# Designing a helical minibinder for an ESAT-6-like protein

Target, an ESAT-6-like protein from Bacillales: MSGNIRVTPAELEQVASRYLQESSMANEQVTRLDNMIDQLVSMWEGQASQAFADQYAELRPSYVRMSQLLEEVSRQLQSASNALQEADSNVANQIRG

Starting design, a 63-residue minibinder: LKKALKKFEKSSESLNKKIDEVFEAMENADDAKDKEAIAKMLRDLLSDMGENANKAGEAAEND

The binder lays two helices along a mostly helical site on the target. Its first helix runs from target V15, R18 and Y19, past E22 and Q29, toward M36 and M43. Its second returns from target W44 and F52, past Y56, L59 and Y63, to M66 and L69.

All structures and binding outcomes here are computed, not measured. Each step mutates the working design, meaning the best one so far.

## The second helix and the target's aromatic residues

Step 1 makes I38->T and A39->L in the second helix. This variant is predicted to bind about as strongly as the starting design, which stays the working design. Binder T38 keeps the contact with target W44, while L39 reaches beyond target F52 to L40 and W44. Binder L42 loses target L40, among other shifts, so the new packing may simply replace old packing.

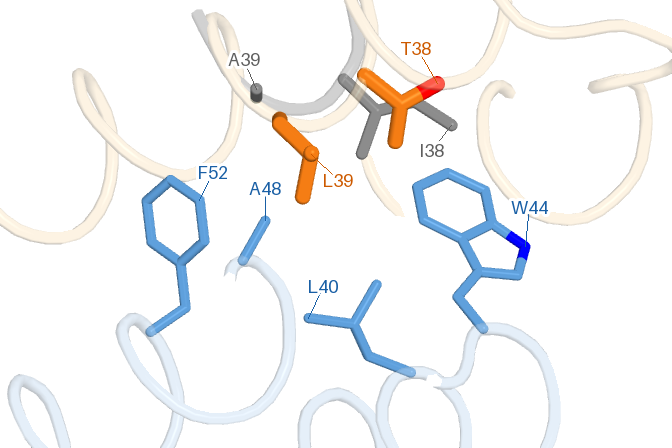
A39->L and I38->T near target L40, W44 and F52, with old side chains gray, new ones orange and target residues blue. These views use one predicted model apiece and draw its polar contacts as dashes; only those that persist from model to model count as bonds in the text.

Step 2 combines F8->Q in the first helix with L46->F in the second. The modelled variant engages the target more strongly and becomes the working design. Binder F46 keeps leucine's contacts with target Q55, Y56 and L59 and adds F52, plausibly because a broad ring suits these aromatic neighbors. Binder Q8 keeps target L70 but trades M66 for the polar E22. Either mutation could be responsible.

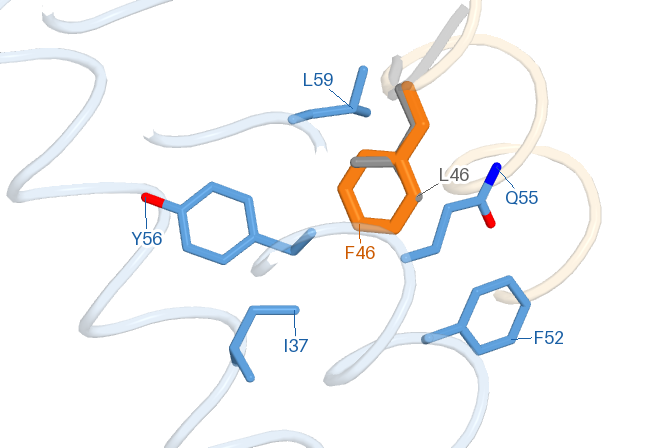
L46->F with target F52, Q55, Y56 and L59.

Step 3 tries A39->S alone. The binder is expected to bind the same, so the working design keeps alanine. Serine lies against target F52 just as alanine does, and its hydroxyl finds no new partner.

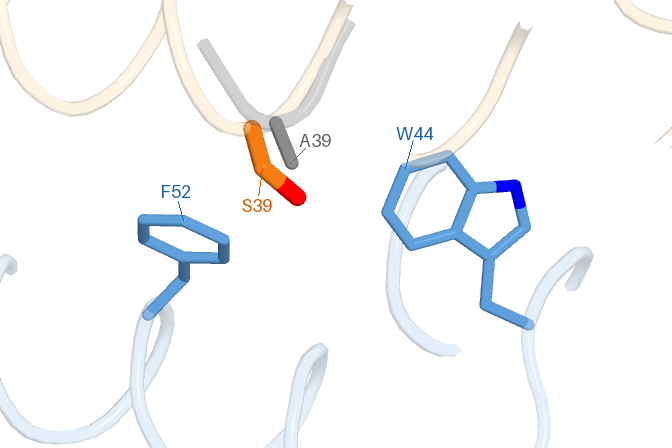
A39->S beside target W44 and F52.

Step 4 introduces M49->K, midway along the second helix. Predicted binding is far weaker than for the working design, and the mutation is dropped. Binder M49 nestles among target L33, Y56, L59 and Y63, whereas lysine retains only Y63. Nearby binder A53 also loses target S62 and Y63. The likely cause is a charge placed in a hydrophobic pocket that flexible, uncharged methionine fills well.

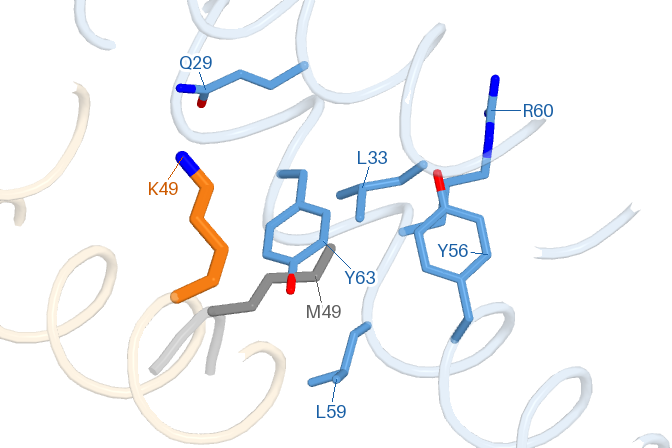
M49->K among target L33, Y56, L59 and Y63.

## The first helix and the chain ends

Step 5 pairs L1->M at the N terminus with I19->W in the first helix. The variant engages the target far less strongly in the prediction and is set aside. Binder M1 keeps the backbone hydrogen bond to target Y19 but loses leucine's packing on Y19 and L77. Binder W19 holds target L33 and M36 but gives up Q29 and R32, and binder S12 loses its hydrogen bonds to Q29. The bulky ring may disturb how the helix sits, though it is not tested alone.

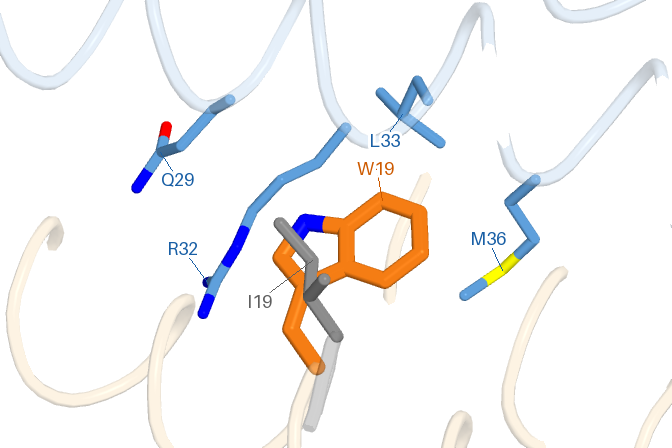
I19->W with target Q29, R32, L33 and M36.

Step 6 makes A4->E near the start of the first helix. Computed binding is about the same, and the working design is unchanged. Both side chains only graze target Y19, which suggests that a charge at this edge has little to interact with.

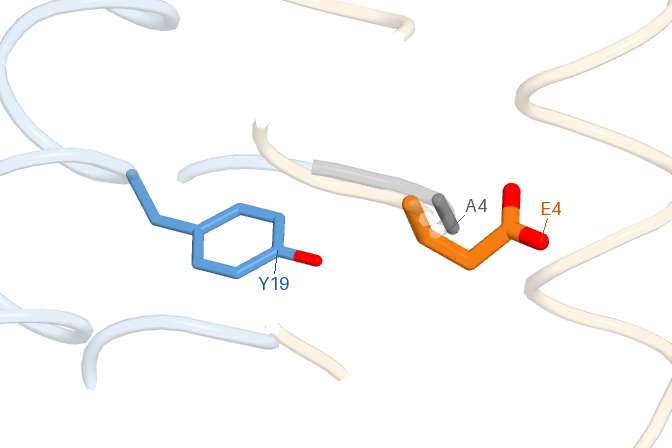
A4->E beside target Y19.

## Along the second helix to the termini

Step 7 combines F46->D and A60->I. The variant is predicted to bind less strongly than the working design and is not kept. Binder D46 still touches target F52 and Q55 but loses Y56 and L59, while binder A39 and R43 lose F52. Binder I60 adds target Y19 and V73 to its L69 contact. A carboxylate beside hydrophobic residues is a plausible cost, but crowding by isoleucine cannot be excluded.

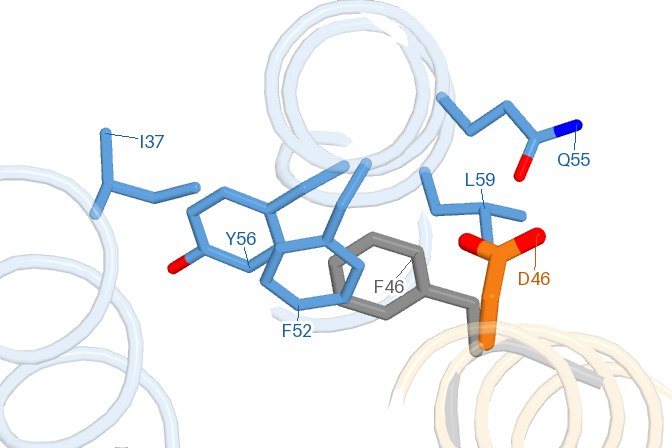
F46->D with target F52, Q55, Y56 and L59.

Step 8 changes both ends of the binder, with K2->L and D63->Q. The modelled variant engages the target more strongly, and both mutations enter the working design. The contacts explain little. Binder K2 rests on target V15, whereas L2 only brushes V15 and R18, and neither residue at binder position 63 holds a steady contact. Removing a positive charge near target R18 might help.

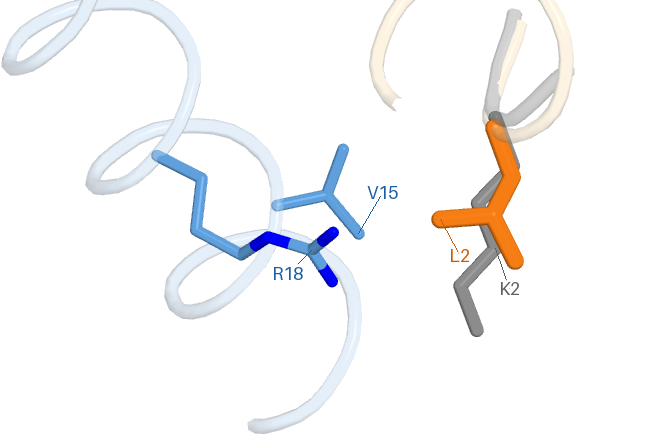
K2->L near target V15 and R18.

## The polar patch at E22 and the W44 loop

Step 9 makes S12->T in the first helix and E61->Q near the C terminus. The binder is expected to bind the same, so neither is adopted. Binder T12 preserves serine's hydrogen bond to target E22 and the backbone bond to Q29, exchanging the side-chain bond to Q29 for packing on M25. Either small hydroxyl residue seems to fit. Binder position 61 has no lasting target contact before or after.

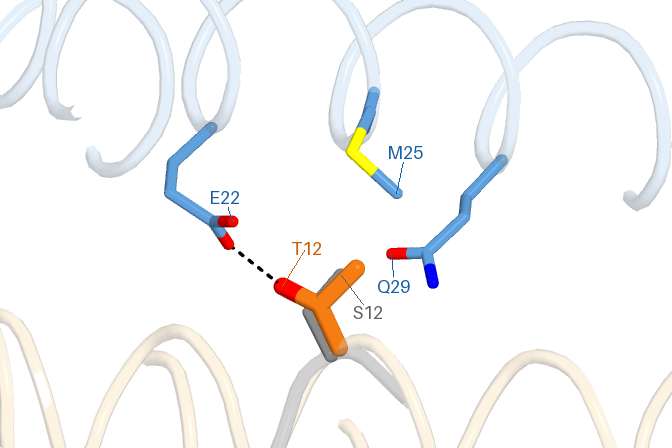
S12->T with target E22, M25 and Q29.

Step 10 pairs S12->K with I38->L. Predicted binding is far weaker, and the pair is discarded. The variant cannot be placed reliably on the target, so its contacts are unknown. In the working design, binder S12 hydrogen-bonds to target E22 and Q29, and I38 leans on target W44. Lysine may be too long for serine's place, but the leucine could also contribute.

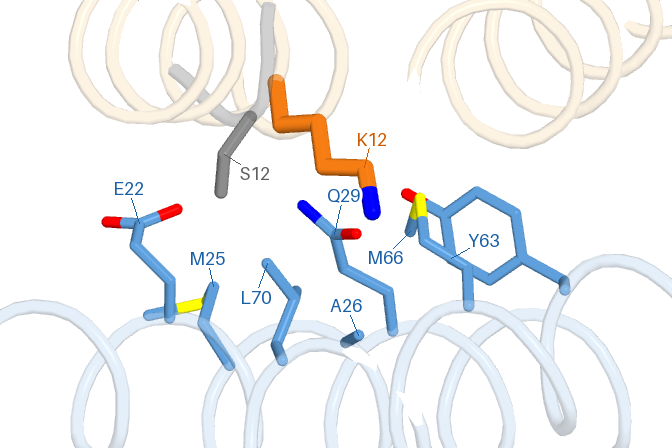
S12->K, laid onto the earlier design's pose, with target E22, M25, Q29 and Y63.

Step 11 combines E9->L and I38->E. The variant engages the target far less strongly in the model, and the working design stands. Binder L9 still touches target E22 and removes a close pair of like charges, but it forfeits the salt bridge to R18. Binder E38 stays on target W44 and adds a hydrogen bond to it. The lost bridge and the new charge beside tryptophan are both possible causes.

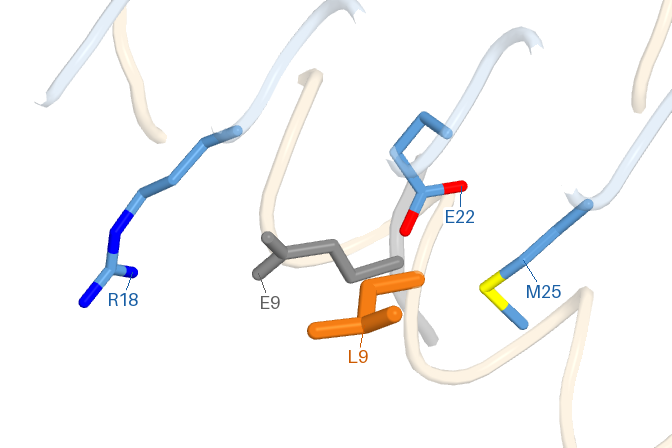
E9->L with target R18, E22 and M25.

## Contacts around Y19, Q29 and F52

Step 12 makes A4->Y and F46->T. The variant is predicted to bind about as strongly as the working design and is not carried forward. Binder Y4 packs against target Y19 and L70, where alanine hardly reaches. Binder T46 loses target Y56 and L59 but keeps F52 and hydrogen-bonds to Q55. Gains may offset losses, or position 46 may accept a neutral polar residue more readily than aspartate.

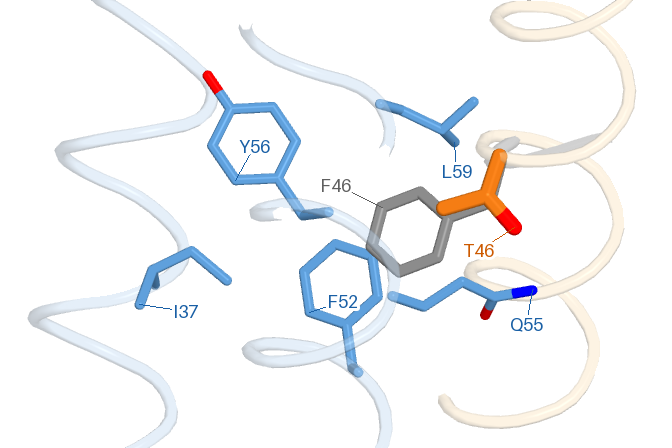
F46->T with target F52, Q55, Y56 and L59.

Step 13 places Q8->L and N16->I in the first helix. Computed binding is far weaker, and both are dropped. Binder L8 touches target E22 and L70, as glutamine does. Binder I16 stays against target Q29 but cannot form asparagine's hydrogen bond. Both mutations remove an amide facing a polar residue, which suggests this stretch needs hydrogen-bonding partners, although their separate effects are unknown.

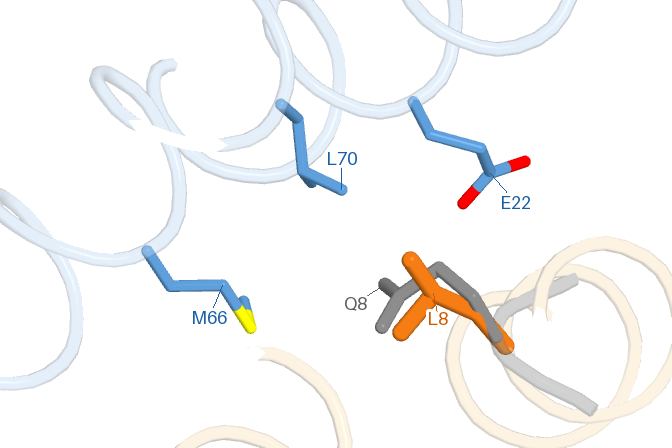
Q8->L with target E22, M66 and L70.

Step 14 tries A39->H alone. The binder is expected to bind the same, and alanine stays. Histidine contacts only target F52, like alanine, so the ring appears to be accommodated without adding anything.

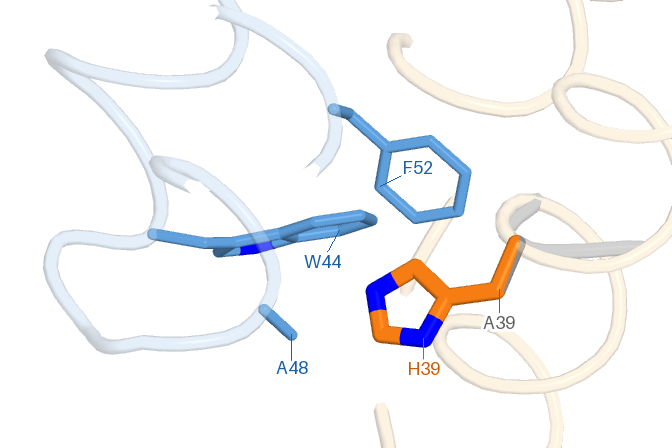
A39->H near target W44, A48 and F52.

Step 15 makes L1->S alone. The variant is predicted to bind more strongly and becomes the working design. Binder S1 keeps the backbone hydrogen bond to target Y19 and loses leucine's packing on Y19 and L77, so the contacts do not explain the gain. Serine often caps the start of a helix, which might help here. Since this packing is dispensable, I19->W becomes the likelier cause of the drop in step 5.

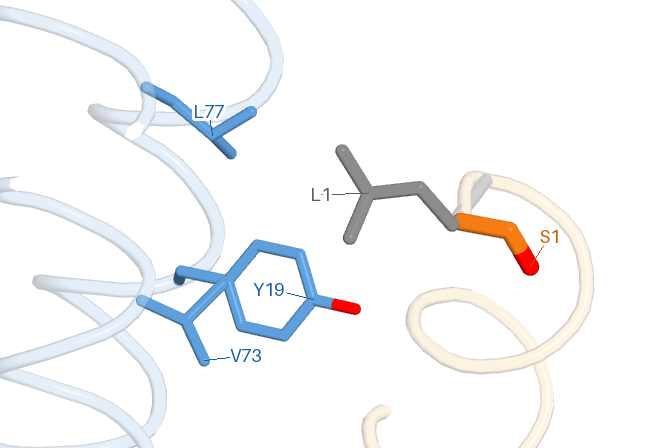
L1->S near target Y19, V73 and L77.

## The margins of the site

Step 16 pairs F23->I in the first helix with K35->E in the second. The modelled variant engages the target about as strongly as the working design and is not kept. Binder I23 retains target M36 but loses R32, while binder M26 and L42 pick up M36 and I19 lets it go. Binder E35 lies on target W44 as lysine does, suggesting that the sign of the charge matters little there.

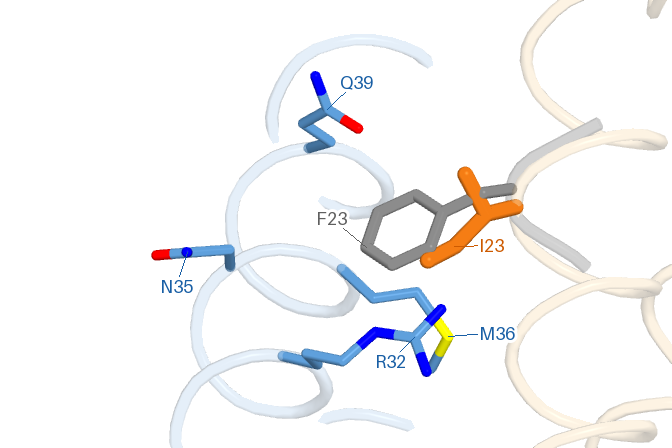
F23->I with target R32, N35, M36 and Q39.

Step 17 trims two alanines in the second helix, with A39->G and A60->G. The binder is expected to bind the same, and both alanines stay. Binder G39 only skims target F52, and G60 loses target L69. These methyl contacts apparently contribute little.

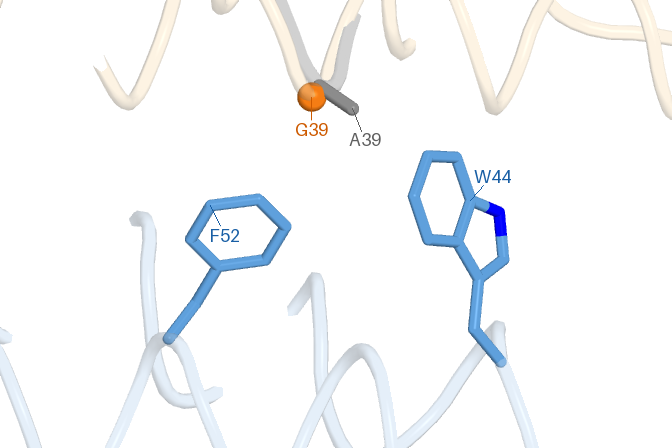
A39->G beside target W44 and F52.

Step 18 combines E9->N with Q63->I at the C terminus. The variant is predicted to bind less strongly than the working design and is set aside. Binder N9 hydrogen-bonds to target E22 but loses the salt bridge to R18, and binder Q8 loses both a hydrogen bond to E22 and its L70 contact. Binder I63 packs on target V73, which glutamine only grazes. As in step 11, the missing bridge is a plausible cause, though again a second mutation accompanies it.

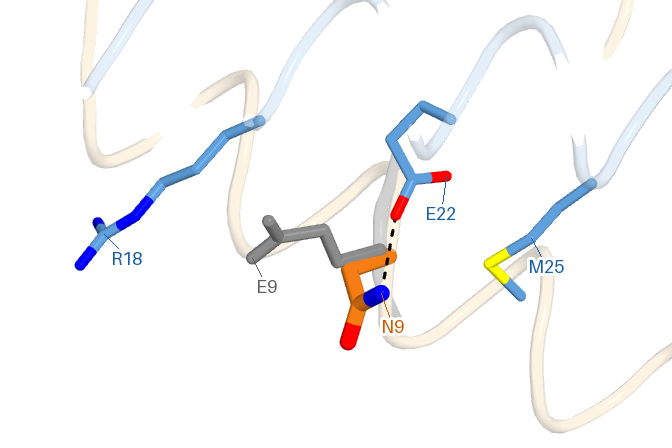
E9->N with target R18, E22 and M25.

## The design and what the target favors

The best design overall comes from step 15 and carries L1->S, K2->L, F8->Q, L46->F and D63->Q. It is predicted to bind far better than the starting design, with a confidently modelled interface.

Final sequence: SLKALKKQEKSSESLNKKIDEVFEAMENADDAKDKEAIAKMLRDLFSDMGENANKAGEAAENQ

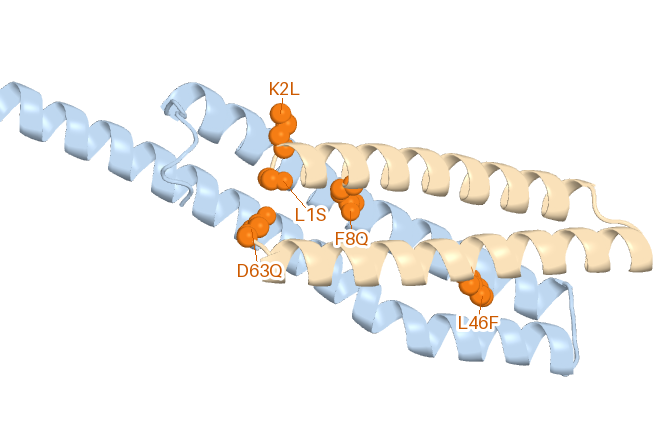
The whole final complex, with the target pale blue, the binder pale orange and side chains that differ from the start as orange spheres.

The predictions favor a hydrophobic center on the binder. The clearest case is M49, in the pocket of target L33, Y56, L59 and Y63. Around it, binder I19 and L45 cover target L33 and M36, L42 meets L40 and F52, and F46 spans F52 to L59. Avoid lysine at 49 and, on evidence from paired mutations, tryptophan at 19 and aspartate at 46.

Along the first helix, the predictions favor polar partners: binder E9 for target R18, Q8 and a small hydroxyl residue at 12 for E22, and N16 for Q29. Binder D20 also forms a salt bridge with target R32, though it is never varied. Hydrophobic replacements at 8, 9 and 16, or lysine at 12, appear only in paired variants predicted to bind far worse. The same holds for leucine or glutamate at 38, making isoleucine or threonine the safer choice against target W44.

At the margins, serine is favored over leucine at binder position 1, while positions 4, 35 and especially 39 appear tolerant. Extra contacts there bring no predicted gain, so preserving the hydrophobic center and the polar pairings comes first.